# A nanobody against the acidic helices of a DUF6878 protein

A glutamate projects from a helix of the target, a DUF6878 domain-containing protein from Sphingorhabdus, and the CDR2 loop of a nanobody settles around it. Hydrophobic side chains lie beside it, and a second helix offers a row of further carboxylates. The structures and binding outcomes described here are predictions made by computer, and none has been measured.

Target sequence: MNDFSQLAANYLAGQAERSAIADQEIVAMKAVLLPQLAAHGILTVEIRFDGYGDSGAIEEISFFGANGKVMECPDVDVACKGKDAVKLASLLEDFAYEALERHHGGWEINEGAFGELLIDVADASFQLDCNLRFISHDSHSTEL

Starting nanobody sequence: EVQLVESGGGLVQAGGSLRLSCVASGITRGLRRAAWYRQPPGNERDWVATIRTFVEDYADSVKGRFTVSRDNAKNTLYLQMNSLEPEDTATYYCWDEYRKIWGQGTLVTVSS

In silico complex, binder last:
Amino acid sequence: MNDFSQLAANYLAGQAERSAIADQEIVAMKAVLLPQLAAHGILTVEIRFDGYGDSGAIEEISFFGANGKVMECPDVDVACKGKDAVKLASLLEDFAYEALERHHGGWEINEGAFGELLIDVADASFQLDCNLRFISHDSHSTEL
Amino acid sequence: EVQLVESGGGLVQAGGSLRLSCVASGITRGLRRAAWYRQPPGNERDWVATIRTFVEDYADSVKGRFTVSRDNAKNTLYLQMNSLEPEDTATYYCWDEYRKIWGQGTLVTVSS
Repeated sequence: MNDFSQLAANYLAGQAERSAIADQEIVAMKAVLLPQLAAHGILTVEIRFDGYGDSGAIEEISFFGANGKVMECPDVDVACKGKDAVKLASLLEDFAYEALERHHGGWEINEGAFGELLIDVADASFQLDCNLRFISHDSHSTEL
Repeated sequence: EVQLVESGGGLVQAGGSLRLSCVASGITRGLRRAAWYRQPPGNERDWVATIRTFVEDYADSVKGRFTVSRDNAKNTLYLQMNSLEPEDTATYYCWDEYRKIWGQGTLVTVSS
């Protein structure tokens, strides 16, 4: 194996390890989020995001209960690694950023992306709808 | 401006212990996606440990000897290094993966 092949192999191994940690974190987040949301009567969470330039933001987090009733964001602390705690709303933001980075890295740079993450608590369903922006052009020639 | 400043490096005998600190300034949400890396003399920067909200993980070479931890109230990341070996000699860097920034590094030298 030449030096380029070894460098490429080392890079790919490092990237695979970072991806595995991200996947483990996402699984752990789901396991914490779902019971907390259910305990507060929340059936659906809608997280809207928009990334552009070299920035991105969670624009809005909406909570819905039975029969589509609009709910307030629960003000609760969730236990973390090392006896830290995090607000449930902050954990939802973190989840969205983790999912975006894992599946759509770079969503916040250049033309970026926008969309929403939908959590169905009863089905334990997390659906990320991401709309990537493109620059395109339409070329025309006319003989004068 | 966000900055990461490592401290706690120094000279230690093999078998000894050191605790590194990384203090983040200019942040409001803590060090949520943080890691430690090290660069042995004349070598590339290698991953050491990662801490997330619910997960921590370690390079095989330091498992059981090193412990990463975090105090978000102080915006501080820690690395407890026990049973140090000469092969642990390196400049240690903290890494904020969310903001894509490195600290300046702190040198650890382990003598036999």

Residues are numbered sequentially along each chain, without an antibody numbering scheme. The central glutamate is the target's Glu25. Each mutant is made from, and compared with, the best design so far, called the template. Substitutions always belong to the binder.

## R52Y and F54N

Both positions lie in CDR2. Arg52 lies against the target's Ile21, Ala22 and Glu25 and forms a salt bridge with its Glu98. Phe54 hydrogen-bonds to Glu25 through its backbone and packs against the target's Glu25, Ala28, Met29, Val32, Cys80 and Leu91.

With R52Y and F54N, the binder is predicted to hold the target far less firmly. No reliable pose emerges. Losing either the charge pair or the large hydrophobic contact could be responsible.

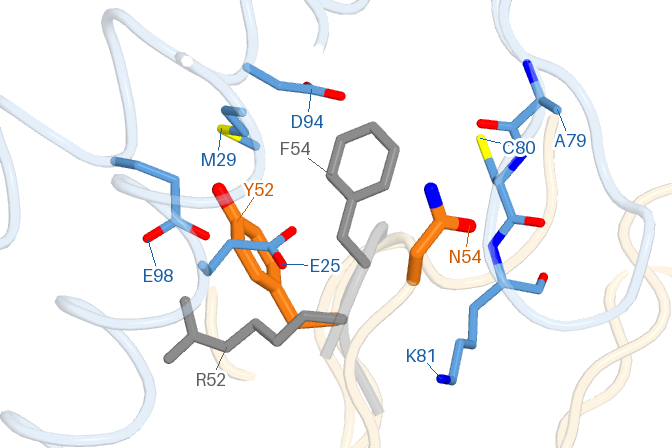
R52Y and F54N laid onto the template's pose near the target's Glu25, Met29 and Glu98, with old side chains gray, new ones orange and target residues blue. Throughout, dashed lines are the polar contacts of just the one model drawn; the description keeps to bonds found in a majority of the models.

## R32N and R52D

Arg32 in CDR1 forms a salt bridge with the target's Asp94, as Arg52 does with its Glu98. If both are replaced, the target is expected to find the binder a much looser partner. The model cannot place this mutant with confidence. Two positive charges are gone, and Asp52 would plausibly be repelled by the acidic surface.

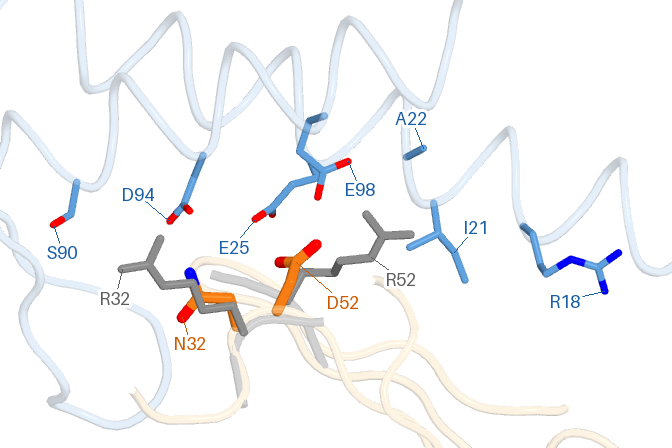
R32N and R52D laid onto the template's pose near the target's Glu25, Asp94 and Glu98.

## R32N

Here only Arg32, which packs and pairs with the target's Asp94, is replaced. Computationally, the binder carrying R32N binds comparably to the template, which is retained. Asn32 hydrogen-bonds to Asp94, so a neutral donor appears sufficient. This points to R52D as the main liability in the previous mutant.

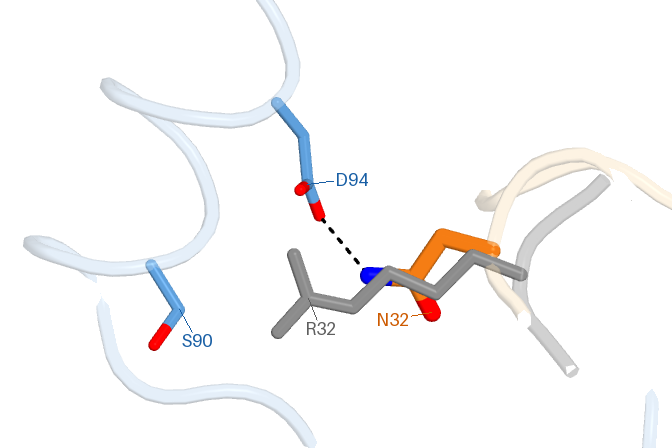
R32N beside the target's Ser90 and Asp94.

## T50M and F54Y

Thr50 in CDR2 rests on the target's Ile21, while Phe54 occupies the patch around its Met29 and Val32. The calculation for T50M with F54Y gives weaker binding and no dependable pose. Methionine is longer than threonine and tyrosine adds a polar hydroxyl, but this pair cannot show which matters.

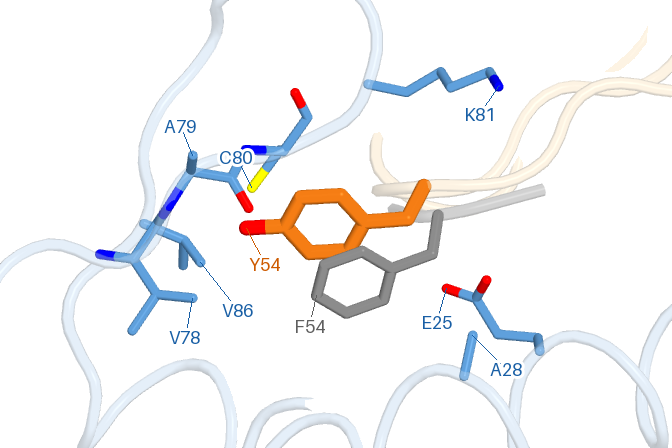
F54Y laid onto the template's pose near the target's Glu25, Ala28 and Cys80.

## R52H and V55S

Arg52 reaches the target's Glu98. Val55, also in CDR2, packs against the target's Gln24 and Glu25 and makes a backbone hydrogen bond to the latter. With R52H and V55S, the modelled binder holds the target less firmly, and its placement is uncertain. Histidine is short and mostly neutral, and serine offers little nonpolar surface, so either may contribute.

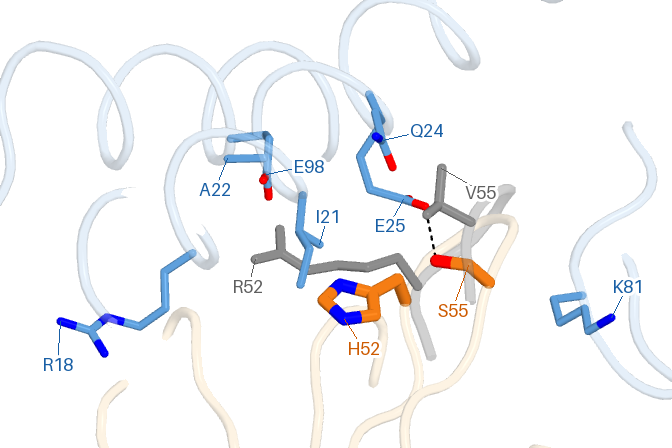
R52H and V55S near the target's Ile21, Gln24, Glu25 and Glu98.

## F54R and E56K

Phe54 covers the hydrophobic patch, and Glu56 in CDR2 lies against the target's Lys81. Once F54R and E56K are engineered in, the binder is predicted to be a far looser partner. No convincing complex forms in the model. Arg54 would bring charge into nonpolar surroundings, and Lys56 would face another lysine.

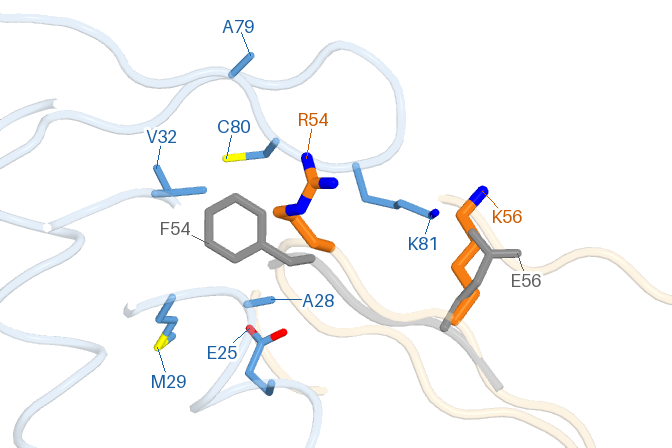
F54R and E56K laid onto the template's pose near the target's Met29, Val32 and Lys81.

## F54K

Lysine alone replaces the ring that contacts the target's Ala28, Met29, Val32 and Leu91. Computationally, this mutant binds very unfavorably compared with the template, and it has no trustworthy pose. Despite nearby Glu25, a positive charge seems a poor exchange for aromatic packing, probably because burying it means stripping away water.

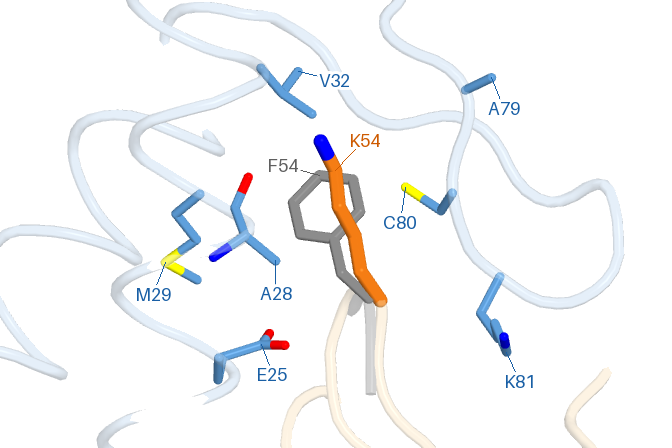
F54K laid onto the template's pose near the target's Ala28, Met29 and Val32.

## D57Y

Asp57 in CDR2 touches the target's Ile21 and sits close to the like charge of its Glu17. Binding computed for D57Y is essentially unaltered, and the substitution is not kept. Tyr57 packs against Ile21 and Gln24, while the binder's Arg32 and Asn72 gain contacts with the target's Val86 and Asp84, respectively. The contacts do not explain why removing a repulsion brings no benefit.

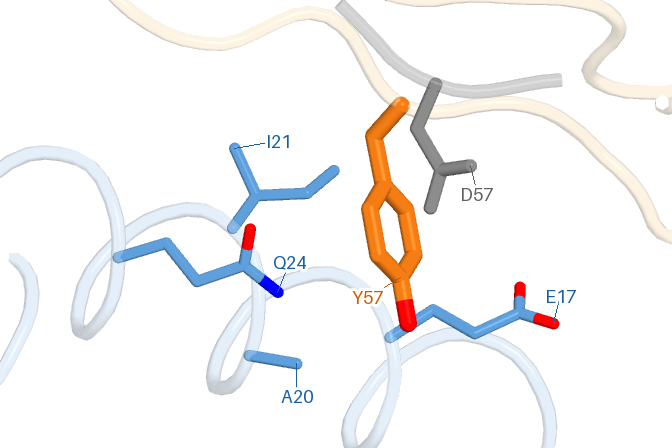
D57Y beside the target's Glu17, Ile21 and Gln24.

## F54R

Arginine now replaces Phe54 on the patch around the target's Met29, with Glu56 left intact. With F54R, the binder is predicted to hold the target less firmly, again without a secure pose. Arginine apparently cannot stand in for the hydrophobic ring. The loss is smaller than with F54R and E56K together, suggesting that Lys56 adds a penalty of its own.

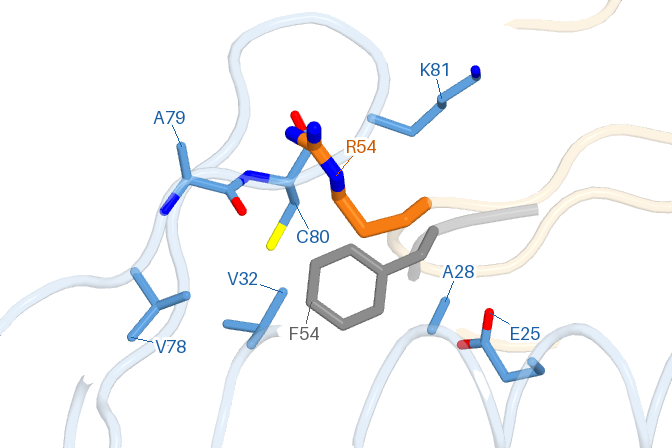
F54R laid onto the template's pose near the target's Glu25, Ala28 and Val32.

## T50L and Y98G

Thr50 contacts the target's Ile21, and the binder's Tyr98 in CDR3 only grazes the target's Tyr97. If T50L and Y98G are introduced, the target is expected to find the binder a largely unchanged partner, so the template stands. Leu50 keeps the Ile21 contact, and Gly98 makes no lasting one. The lost ring probably contributes little in this pose.

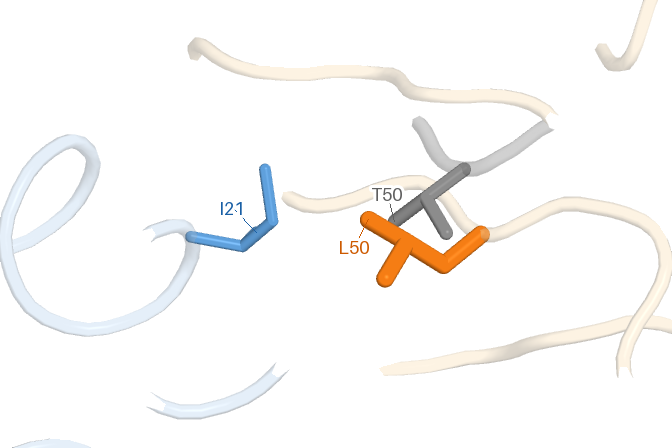
T50L beside the target's Ile21.

## R33Y and K100Q

Arg33 in CDR1 forms a salt bridge with the target's Glu98, and Lys100 in CDR3 forms another with its Glu101. In the model, the binder carrying R33Y and K100Q binds unfavorably compared with the template and lacks a well-defined position. Loss of charge pairing along the acidic helix is a likely cause, though the two effects cannot be separated.

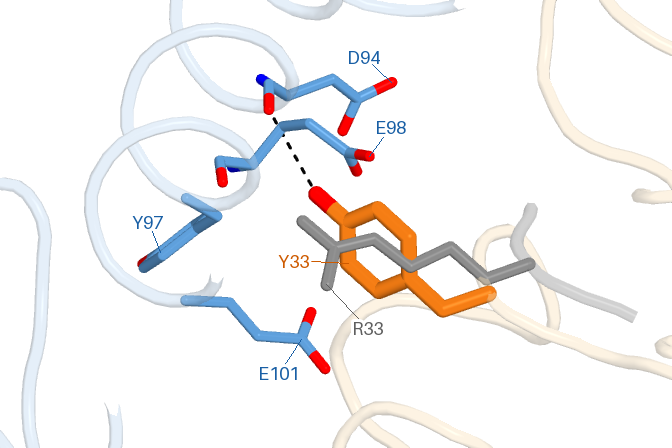
R33Y near the target's Asp94, Tyr97, Glu98 and Glu101.

## T50M

Thr50, the neighbor of the target's Ile21, is now changed alone. Computed binding for T50M is weaker, with no reliable pose. Since leucine is tolerated here alongside Y98G, size alone is an unlikely explanation, and methionine's longer reach may fit badly. T50M could also account for the earlier loss with F54Y, leaving the effect of Tyr54 unresolved.

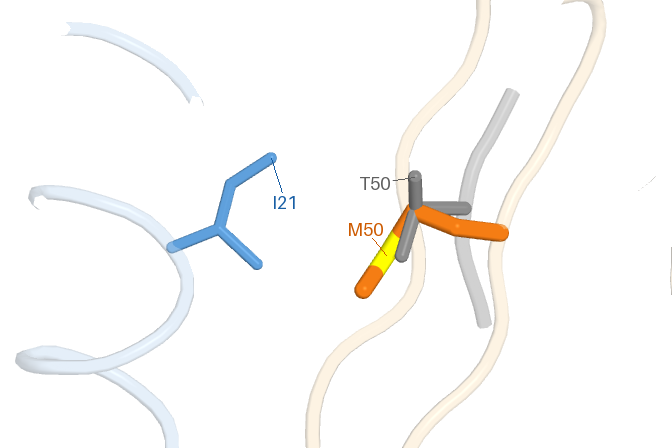
T50M beside the target's Ile21.

## F54D

Aspartate replaces the phenylalanine that spans the target's Glu25, Met29 and Val32. With F54D, the binder is predicted to hold the target much less firmly, and the model finds no clear docking position. A short carboxylate would leave the patch uncovered and approach the like charge of Glu25. Charges of both signs thus fare poorly here.

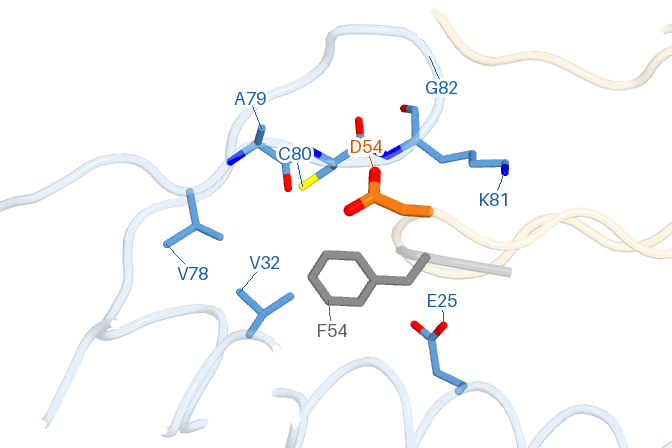
F54D laid onto the template's pose near the target's Glu25, Val32 and Cys80.

## F54K and K100E

Phe54 supplies hydrophobic packing, and Lys100 pairs with the target's Glu101. With both replaced, the target is expected to find the binder a far looser partner. The pose is again undetermined. Glu100 could be repelled by Glu101, but F54K alone already causes a large loss, so the cost of K100E is unknown.

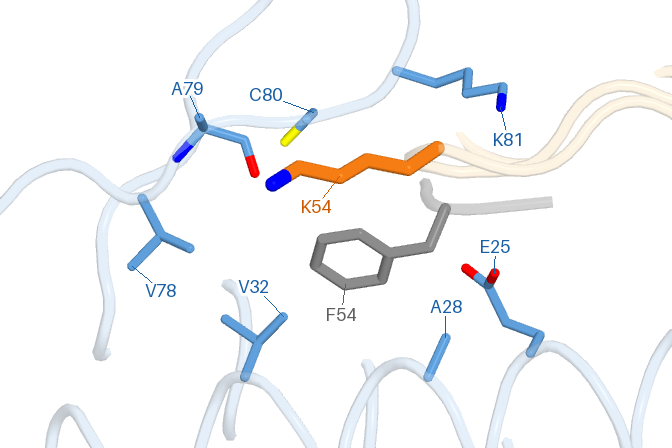
F54K laid onto the template's pose near the target's Glu25, Ala28 and Val32.

## R33K and E56D

Arg33 packs and pairs with the target's Glu98, and Glu56 rests against its Lys81. Both substitutions preserve charge. Computationally, this mutant binds far more favorably than the template and takes its place.

The pose shifts. Lys33 retains the Glu98 salt bridge, while Asp56 forms a new one with the target's Lys83, which also gains a hydrogen bond with Arg52 involving the backbone. The binder's Val55 now meets the target's Ile21, as Thr50 and Arg52 leave it. The shorter side chains may allow a better seating, although neither is tested alone.

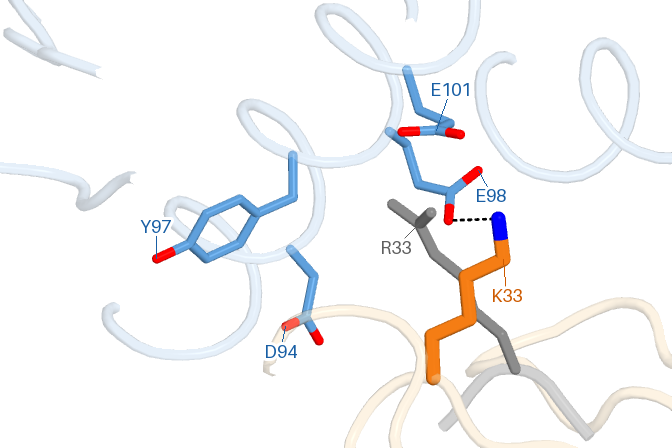
R33K near the target's Asp94, Tyr97, Glu98 and Glu101.

## Y98F

In the new template, the binder's Tyr98 packs against the target's Asp94 and Tyr97 and hydrogen-bonds to its Glu98 and the backbone of Asp94. Binding computed for Y98F is about the same, and tyrosine stays. Phe98 keeps the packing and loses both hydrogen bonds, which perhaps do little more than replace bonds to water.

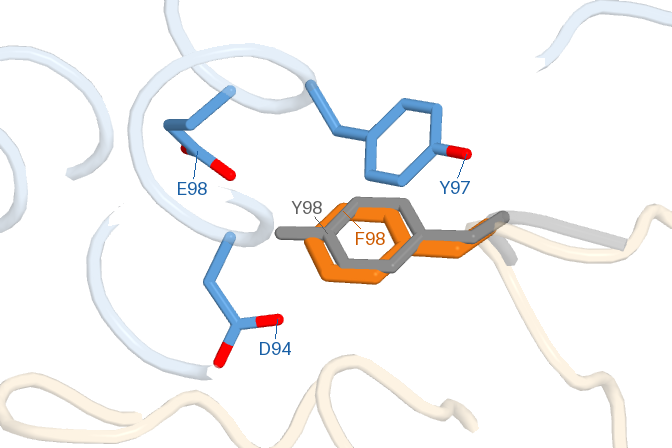
Y98F beside the target's Asp94, Tyr97 and Glu98.

## E97Y

The binder's Glu97 in CDR3 lies near the like charge of the target's Glu101. With E97Y, the binder is predicted to hold the target much more firmly, and this mutant becomes the template.

Tyr97 of the binder makes no persistent target contact, so relief of repulsion is the likeliest reason. Elsewhere, Lys100 gains packing against the target's Glu108 and Arg52 against its Ala22, while Tyr98 loses its hydrogen bonds to the target's Glu98 and Asp94 backbone.

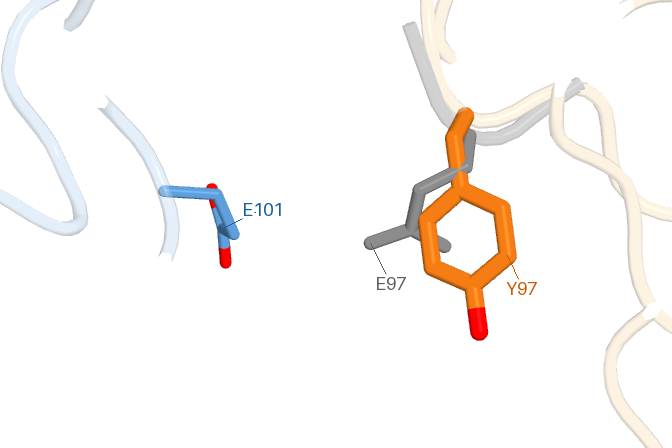
E97Y near the target's Glu101.

## R52L and T53Y

Arg52 packs against the target's Ala22, Glu25 and Glu98 and forms a salt bridge with the last. Thr53 in CDR2 hydrogen-bonds to the target's Glu25 and Asp94. If R52L and T53Y are engineered in, the binder is predicted to be a looser partner, and the template is kept.

Tyr53 preserves those hydrogen bonds and adds packing against the target's Met29, Cys80, Val86 and Leu91. Leu52, however, loses Ala22 and Glu98. The missing salt bridge may outweigh the added packing, though the pair does not isolate it.

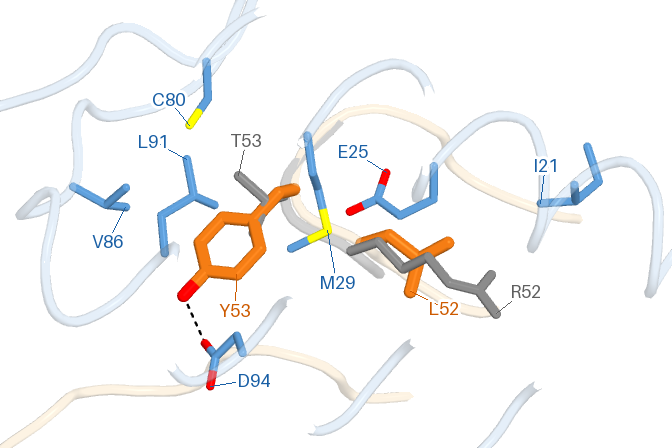
R52L and T53Y near the target's Glu25, Met29, Val86, Leu91 and Asp94.

## What the target asks of a binder

The best design carries R33K, E56D and E97Y. It has a confidently modelled interface and is predicted to bind far better than the starting nanobody.

Final sequence: EVQLVESGGGLVQAGGSLRLSCVASGITRGLRKAAWYRQPPGNERDWVATIRTFVDDYADSVKGRFTVSRDNAKNTLYLQMNSLEPEDTATYYCWDYYRKIWGQGTLVTVSS

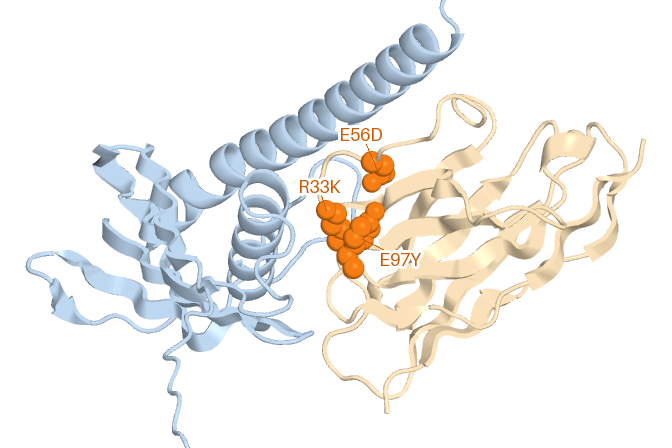
The final complex, with the target pale blue, the binder pale orange and side chains that differ from the start as orange spheres.

The predictions favor a CDR2 whose backbone at positions 53 to 55 engages the target's Glu25, with the hydrophobic ring of Phe54 against its Ala28, Met29, Val32 and Cys80. They also favor positive side chains facing the acidic helix, notably Arg52 and Lys33 at the target's Glu98. Every mutant lacking Arg52 is predicted to bind more weakly, although each carries a second substitution. Asp56, introduced together with Lys33, complements the target's Lys83, and an uncharged residue is preferred at binder position 97, near the target's Glu101.

Binder positions 32, 57 and 98 appear more forgiving. The changes to avoid, on these predictions, are a charge at position 54, methionine at position 50, and carboxylates directed toward the target's acidic helix.